# Shaping a Minibinder for the Ribonuclease P Protein

The target is the protein component of ribonuclease P from Hyphomicrobiales, part of the enzyme that trims the 5′ ends of precursor tRNAs. Its binding site spans several β-strands and neighboring helices and loops, mixing hydrophobic and basic residues.

The target sequence, which may be one domain of the protein: MREPRAHVTIGRLTKRPDFVAAASGRRFHTERMTVQARLREPSDPDTSGTGLRVGLTVTKRVGHATERNRIKRRLRAAVPVAAQDFATINADVVIIGRRDILTADYDVLIDDLRRALRVVTKPKSAHLSDRPLPSSPPLKGERRGHSHA

The starting binder, with 74 residues forming two strands and three helices: EEEEEEEIDLSTIKAILEKAKNPEILEKYADEITAAYVMYKFAASGAPFIEFEIDDKELKAFVKEFSAYLEENQ

Here is the predicted structure of the unmutated complex.
Amino acid sequence: MREPRAHVTIGRLTKRPDFVAAASGRRFHTERMTVQARLREPSDPDTSGTGLRVGLTVTKRVGHATERNRIKRRLRAAVPVAAQDFATINADVVIIGRRDILTADYDVLIDDLRRALRVVTKPKSAHLSDRPLPSSPPLKGERRGHSHA
Amino acid sequence: EEEEEEEIDLSTIKAILEKAKNPEILEKYADEITAAYVMYKFAASGAPFIEFEIDDKELKAFVKEFSAYLEENQ
């Protein structure tokens, strides 16, 4: 005789396994931001809303409070415009804003986001990720008044 | 202008998070850990848009909680 079912409430336990999987995925780096996404399944239990979900963040190391607020405000304005063509994709997207956003043209931010969204929301390639090996890190440390330009 | 594509697989991010109690690992992989933290907060909220700031203290707390979660589910 088998005792197969030590099953618990499904809805409360699935978020943690999904979290670990969601932390993997494609990333796209520019001097102004890093964007990462995971694709959701249409029947994913964590689909209280269908379509694109966006998380926008900065670290406190990128600058003073007024600078951080400006970075967030510029991204908050740019995201709806850039995301129009991706709104129906079932994906969770993280945007990590960097200091170079402070001096970027708005059109550059839109363009960054559109390219990033195109890359990170693509269906996973079965193979052909040959170039990830020698990625040069585009990340500059968050130093006030310093940047690689 | 430099742009880079990258893929981070599940085993890599899991290994980073398991080792991130070490301050050198936390600093080296801060962006990866930040992305994981945001995805965690995002899944917990259920909202279609979230916006927040993160400091090192919050990242350290997240790493500690994640390590405890792994011990309980291993």
């Amino acid at each position: 005789m088998r005792e197969p079912r030590a099953h618990v409430t499904i809805g409360r336990l699935t978020k943690r396994p999904d979290f670990v999987a969601a932390a993997s995925g494609r990333r796209f780096h520019t001097e102004r931001m890093t964007v990462q996404a995971r694709l959701r399944e249409p029947s994913d239990p964590d689909t209280s809303g269908t379509g694109l979900r966006v998380g926008l963040t900065v670290t406190k190391r990128v600058g003073h409070a007024t600078e951080r607020n400006r970075i967030k405000r510029r991204l908050r304005a740019a995201v709806p415009v850039a995301a129009q063509d991706f709104a129906t994709i079932n994906a969770d997207v993280v945007i990590i804003g960097r200091r170079d956003i402070l001096t970027a043209d708005y059109d550059v931010l839109i363009d960054d986001l559109r390219r990033a969204l195109r890359v990170v929301t693509k269906p996973k390639s079965a193979h052909l990720s040959d170039r990830p090996l020698p990625s040069s890190p585009p990340l500059k440390g968050e130093r006030r008044g310093h940047s690689h330009a | 202008e430099e742009e880079e594509e990258e893929e981070i697989d599940l085993s890599t991010i899991k290994a980073i998070l398991e080792k991130a109690k070490n301050p050198e690992i936390l600093e080296k992989y801060a962006d990866e850990i930040t992305a994981a933290y945001v995805m965690y907060k995002f899944a917990a909220s259920g909202a279609p848009f979230i916006e927040f700031e993160i400091d090192d203290k919050e990242l350290k707390a997240f790493v500690k909680e994640f390590s405890a979660y792994l011990e309980e589910n291993q």

All structures here are computed rather than measured, so every effect on binding is a prediction. Each design is compared with the parent sequence, the best one so far, and its substitutions carry forward only if it becomes the new parent.

## 1. Positions 51 and 53

The first design has aspartate in place of Glu51 and threonine in place of Glu53. In the binder's second strand, Glu51 forms a salt bridge with target Arg76, and Glu53 with target Arg68 and Lys72. Predicted binding is reduced. Asp51 bridges to Lys72 and Arg76, but Thr53 only hydrogen-bonds to Lys72. Lost charge and the poorer packing of shorter side chains are likely causes.

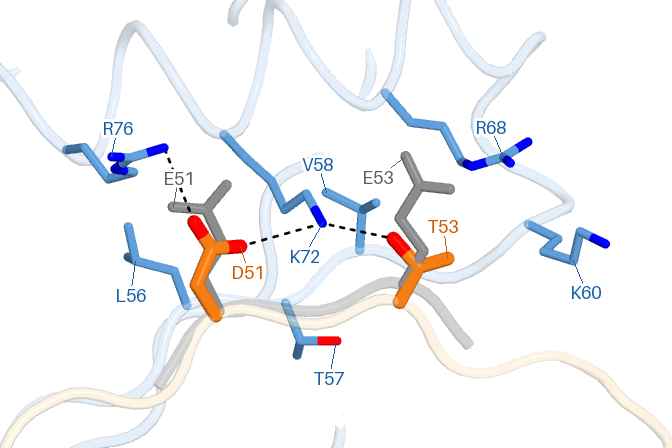
Substitutions to Asp51 and Thr53 (old side chains gray, new orange) beside target Arg68, Lys72 and Arg76 (blue). Only one of the repeated predictions is pictured each time, with dashes for its possible hydrogen bonds; some don't hold up in repeat predictions, and the text doesn't count them.

## 2. Positions 34 and 53

Aspartate goes in place of Thr34, which rests on target Ile96 from the binder's second helix, and valine in place of the salt-bridging Glu53. The pair is predicted to be severely damaging. No reliable complex emerges, perhaps because one substitution puts charge against a hydrophobic residue while the other removes it from a basic patch.

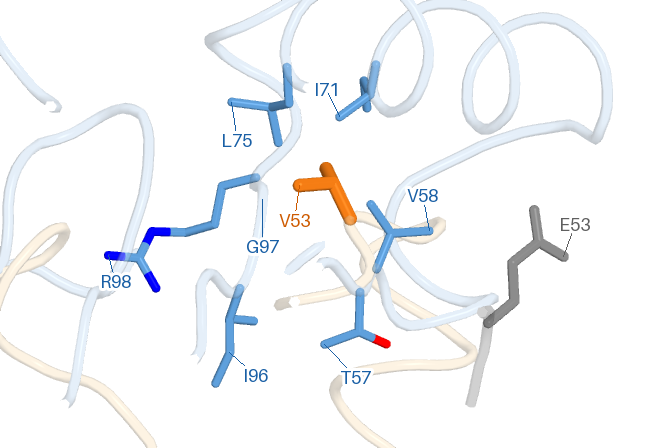
Valine in place of Glu53, overlaid on the parent pose near target Thr57 and Val58.

## 3. Positions 49 and 52

The second strand receives tyrosine in place of Phe49, which touches target Val54, Leu56 and Arg76, and methionine in place of Phe52, which lies against target Thr57. The calculation favors this design, and it becomes the parent sequence. Tyr49 still covers Val54 and Leu56, while Met52 keeps its backbone hydrogen bonds to target Leu56 and Val58 but leaves Thr57. These contacts do not explain the gain.

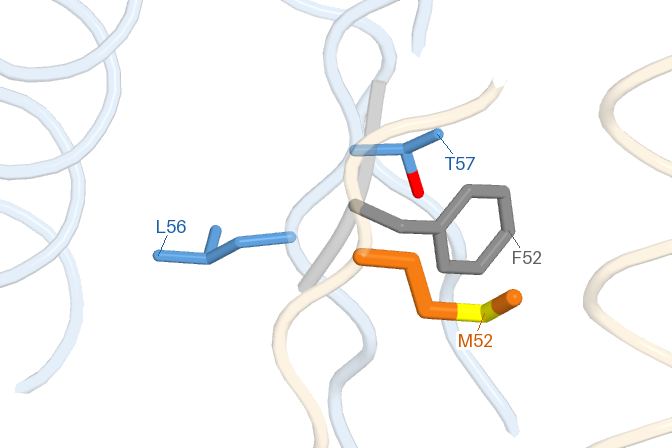
Methionine in place of Phe52, beside target Leu56 and Thr57.

## 4. Positions 4 and 53

Here arginine stands in place of Glu4, a first-strand residue paired with target His29, and histidine in place of Glu53, the partner of target Arg68 and Lys72. Predicted binding is greatly reduced. The binder cannot be placed with confidence, plausibly because it loses two acids and gains a positive charge against a basic target.

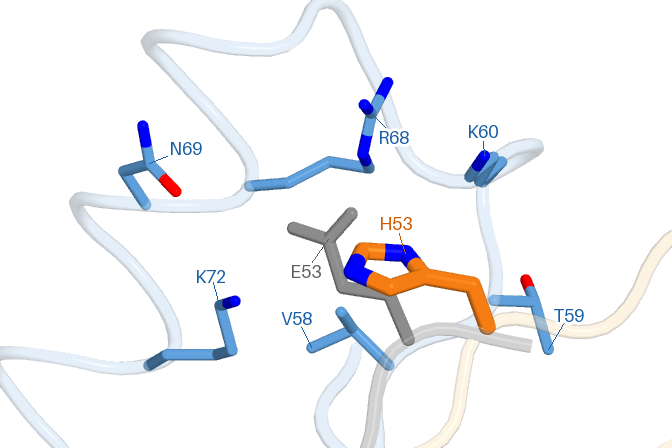
Histidine in place of Glu53, overlaid on the parent pose near target Lys60, Arg68 and Lys72.

## 5. Positions 5 and 53

Asparagine in place of Glu5, which contacts target Val119, accompanies proline in place of the salt-bridging Glu53. The result is strongly disfavored by the calculation, which finds no dependable arrangement. Proline lacks both the charge and a backbone NH, so it may disrupt the strand as well as the salt bridges.

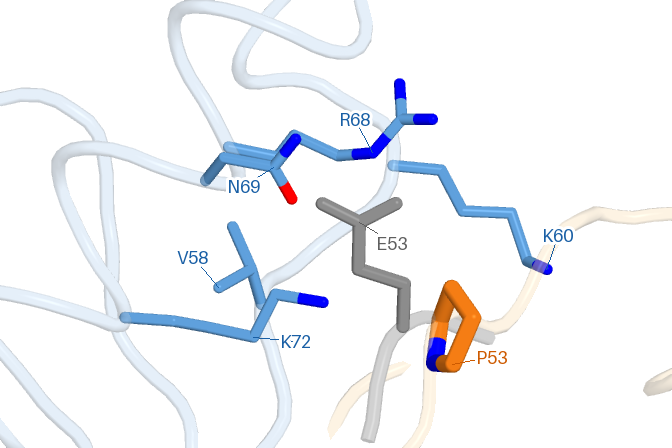
Proline in place of Glu53, with target Val58, Arg68 and Lys72.

## 6. Positions 35 and 52

This design has glycine in place of Ala35, which grazes target Gln36, Val94 and Ile96, and tyrosine in place of Met52, whose backbone pairs with target Leu56 and Val58. The combination is predicted to be harmful. Tyr52 keeps that pairing and adds a backbone hydrogen bond to target Thr57, but the binder shifts. Glycine may loosen the second helix, or a ring may suit position 52 less well than flexible methionine.

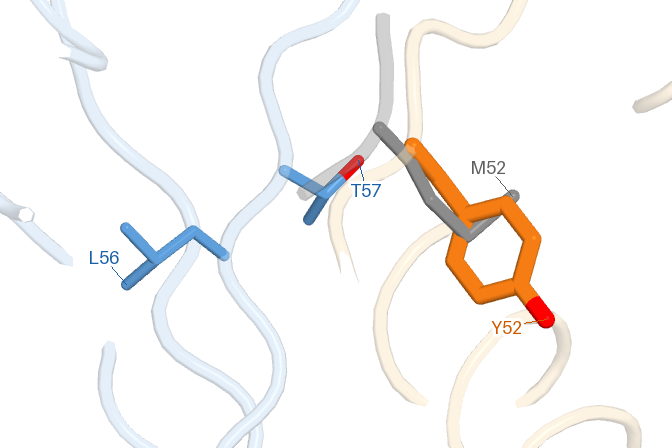
Tyrosine in place of Met52, beside target Leu56 and Thr57.

## 7. Positions 32 and 53

Tryptophan goes in place of Glu32, which bridges from the second helix to target Arg27, and tyrosine in place of Glu53, which bridges to target Arg68 and Lys72. Predicted binding is sharply reduced. The model yields no trustworthy complex, suggesting that bulky neutral rings cannot stand in for one or both acids.

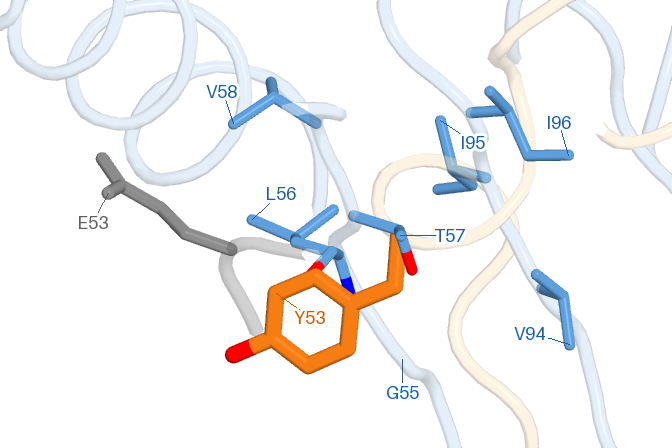
Tyrosine in place of Glu53, overlaid on the parent pose near target Leu56, Thr57 and Val58.

## 8. Positions 6 and 8

The first strand takes tyrosine in place of Glu6 and lysine in place of Ile8. Both original side chains contact target Arg27, Glu6 through a salt bridge. These substitutions are predicted to be very harmful. The binder moves, leaving Tyr6 on target Val20 and Lys8 without a steady partner. Removing an acid and adding a base near Arg27 probably unseats the strand.

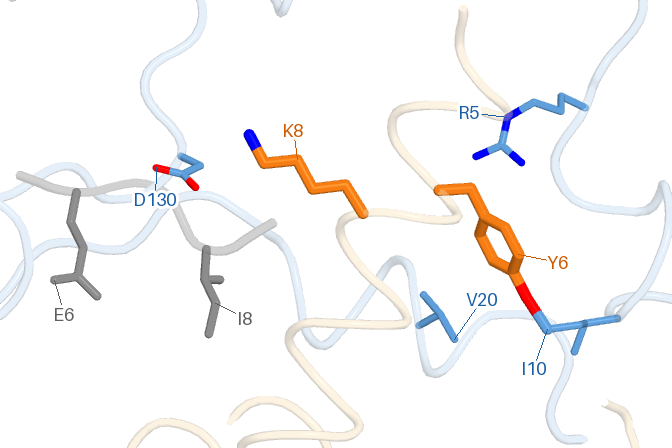
Substitutions to Tyr6 and Lys8, with the parent binder overlaid on the new pose near target Arg5, Ile10 and Val20.

## 9. Positions 48 and 49

Tyrosine appears in place of Pro48, a loop residue whose backbone bonds to target Val54, and arginine in place of Tyr49, which covers target Val54 and Leu56. The calculation strongly disfavors the pair. The binding geometry is uncertain, but arginine would plausibly fit poorly on a hydrophobic patch near target Arg76, and losing proline may loosen the loop.

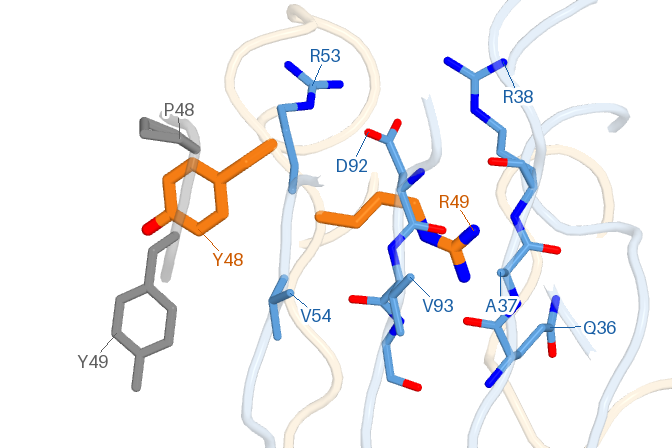
Substitutions to Tyr48 and Arg49, overlaid on the parent pose near target Arg53, Val54 and Asp92.

## 10. Positions 36 and 49

Isoleucine in place of Ala36, a second-helix residue that brushes target Ala23, comes with alanine in place of Tyr49, which lies on target Val54 and Leu56. The design is predicted to be highly damaging. No convincing complex forms in the model. Alanine may leave the hydrophobic patch uncovered, while isoleucine may crowd its surroundings.

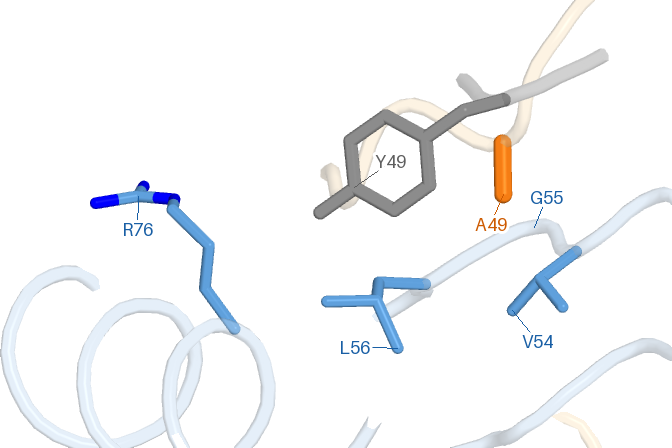
Alanine in place of Tyr49, overlaid on the parent pose near target Val54, Leu56 and Arg76.

## 11. Positions 13 and 50

Arginine goes in place of Ile13, which touches target Ala23 from the first helix, and valine in place of Ile50, whose backbone pairs with target Val54 and Leu56. Predicted binding is reduced. The binder shifts, though Val50 keeps the pairing. Arg13 hydrogen-bonds to target Ala23 and Gln36 but approaches target Arg27, where repulsion may outweigh the new bonds.

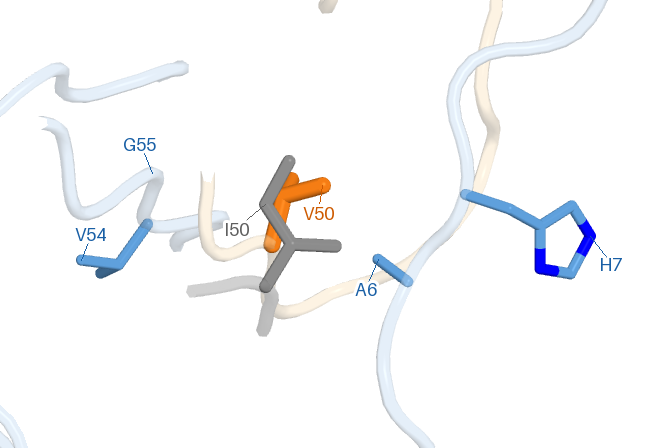
Valine in place of Ile50, beside target Val54 and Gly55.

## 12. Positions 10 and 66

The first helix receives methionine in place of Leu10, which contacts target Val20 and Ala21, and the third receives leucine in place of Phe66, which contacts target Leu13 and Phe19. The calculation disfavors this design. Met10 meets target Val20 and Ala23, while Leu66 keeps only Phe19. Poorer coverage of this hydrophobic surface may be responsible.

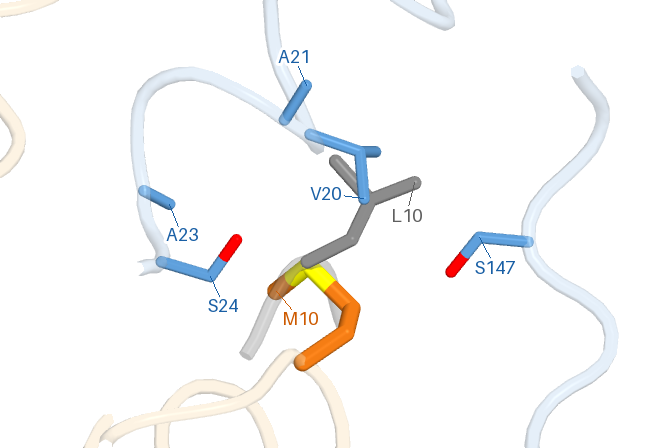
Methionine in place of Leu10, near target Val20, Ala21 and Ala23.

## 13. Positions 31 and 58

Glutamate stands in place of Asp31, which rests on target Ile96 from the second helix, and aspartate in place of Glu58, a third-helix residue with no steady target contact. The exchange is predicted to be advantageous and gives the new parent sequence. Binder Glu31 keeps the Ile96 contact, bridges to target Arg27 and Arg98, and hydrogen-bonds to target Thr34. Asp58 has no steady partner here, so the longer reach at position 31 is the likelier explanation, although neither substitution is tested alone.

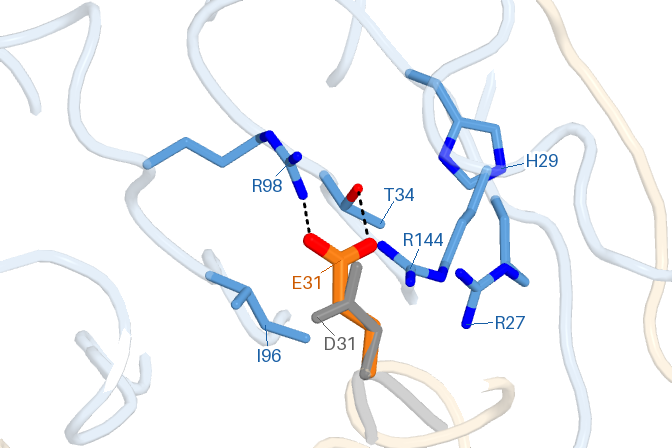
Glutamate in place of Asp31, among target Arg27, Thr34, Ile96 and Arg98.

## 14. Positions 2 and 4

Near the N-terminus, proline goes in place of Glu2, which skims target His29 and Thr30, and glycine in place of Glu4, which pairs with His29. Predicted binding is improved, and this design becomes the parent. Pro2 lies against target Glu31 and bonds to its backbone, while Gly4 gains a hydrogen bond to His29. Binder Glu3 also no longer sits close to target Asp112. Longer backbone pairing and less repulsion may both contribute.

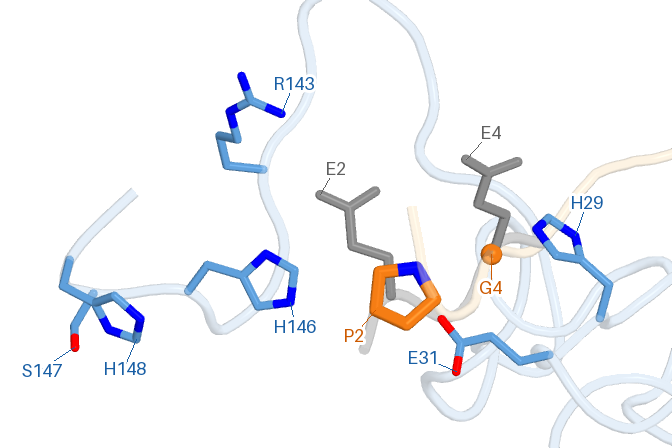
Substitutions to Pro2 and Gly4, beside target His29 and Glu31.

## 15. Positions 5 and 8

The first strand takes serine in place of Glu5, which touches target Val119, and glycine in place of Ile8, which leans on target Arg27. The pair is predicted to be damaging. Ser5 contacts target Phe28, and Gly8 retains only its backbone bond to target Gly25. Binder Glu31 and Glu32 lose their bridges to Arg27, though Glu6 gains one, so isoleucine may help position that arginine.

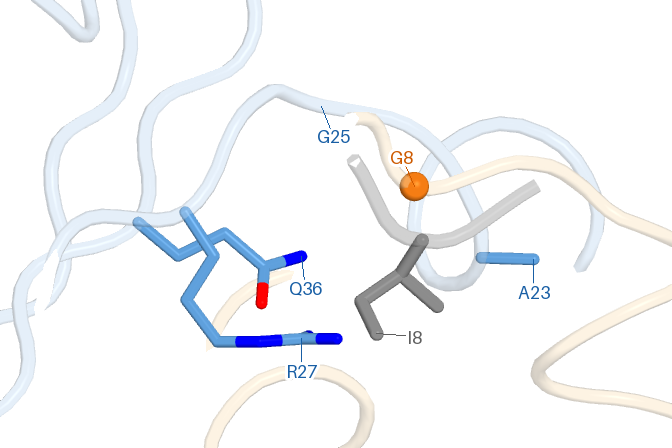
Glycine in place of Ile8, near target Gly25 and Arg27.

## 16. Positions 54 and 62

Valine in place of Ile54, which contacts target Thr57 from the second strand, accompanies tyrosine in place of Phe62, which contacts target Leu13 and Phe19 from the third helix. The substitutions are predicted to be tolerated, and the parent is retained. The binder shifts and both side chains lose packing, but Val54 preserves backbone bonds to target Val58 and Lys60, which may matter more.

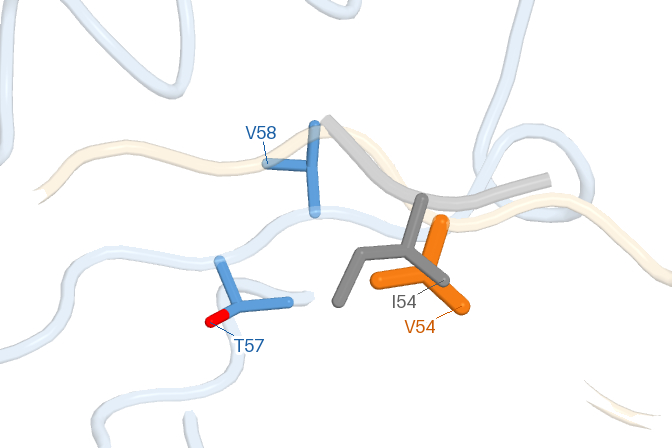
Valine in place of Ile54, beside target Thr57 and Val58.

## 17. Positions 1 and 54

Glutamine goes in place of Glu1, which only grazes target His29, again with valine in place of Ile54, the neighbor of target Thr57. Predicted binding is essentially unchanged, so the parent stays. Gln1 remains peripheral and Val54 keeps its backbone bonds, suggesting that isoleucine's extra methyl group contributes little.

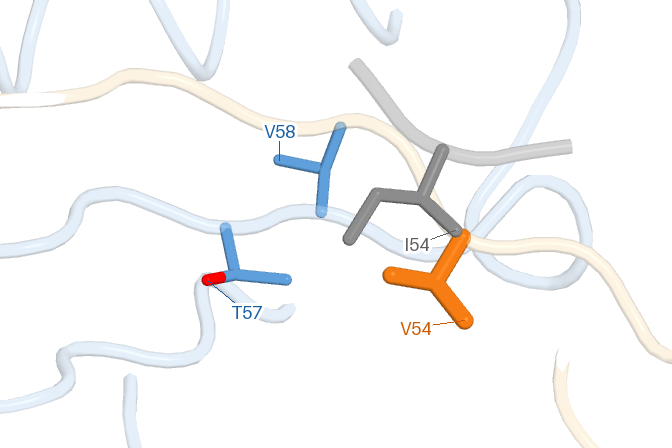
Target Thr57 and Val58 next to valine in place of binder Ile54.

## 18. Positions 32 and 48

This design has glutamine in place of Glu32, which bridges to target Arg27, and lysine in place of Pro48, which bonds to the backbone of target Val54. It is predicted to be harmful. Gln32 touches Arg27 without a salt bridge, Lys48 keeps the backbone bond, and binder Pro2 loses contact with target Glu31. A less negative binder probably suits this basic surface less well.

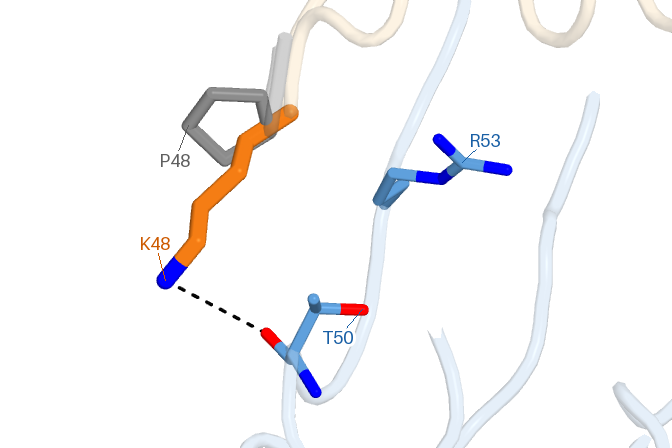
Lysine in place of Pro48, near target Thr50 and Arg53.

## What the target wants from a binder

The best sequence is design 14, whose predicted binding is greatly improved over the start. It carries Pro2, Gly4, Glu31, Tyr49, Met52 and Asp58.

The final sequence: EPEGEEEIDLSTIKAILEKAKNPEILEKYAEEITAAYVMYKFAASGAPYIEMEIDDKDLKAFVKEFSAYLEENQ

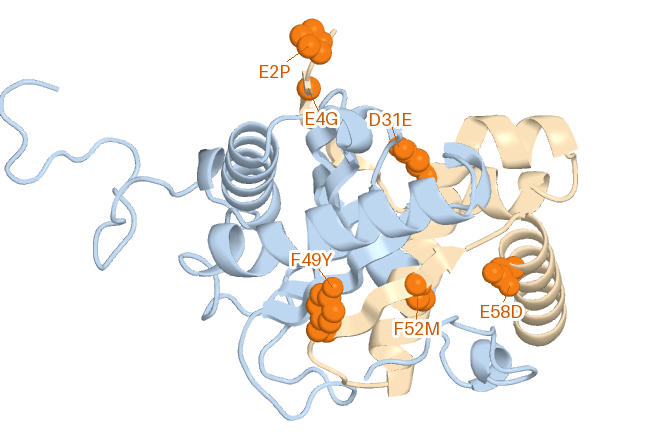
The final complex, with the target pale blue, the binder pale orange and side chains that differ from the start as orange spheres.

The predictions favor a binder that pairs backbones with two target strands. Binder positions 2 to 8 run along target Gly25 to Glu31, and positions 48 to 54 along target Val54 to Lys60. Proline at 2 with glycine at 4 is favored, as is tyrosine at 49 with methionine at 52, while position 54 accepts isoleucine or valine.

They also favor long acidic side chains facing basic residues: binder Glu31 and Glu32 at target Arg27, Glu51 at target Arg76, and Glu53 at target Arg68 and Lys72. Every design replacing Glu53 is disfavored. Hydrophobic packing completes the modeled interface, with binder Ile8 against target Arg27, an aromatic ring at 49 over target Val54 and Leu56, binder Val38, Met39 and Phe42 on the target's sheet, and binder Leu10, Tyr40 and Phe66 around target Phe19 and Val20.

The calculations argue against removing those acids, adding positive charge at binder positions 8, 13, 48 or 49, and shrinking side chains at 8, 49 or 66. Because every design changes two residues, each single-position preference remains an inference.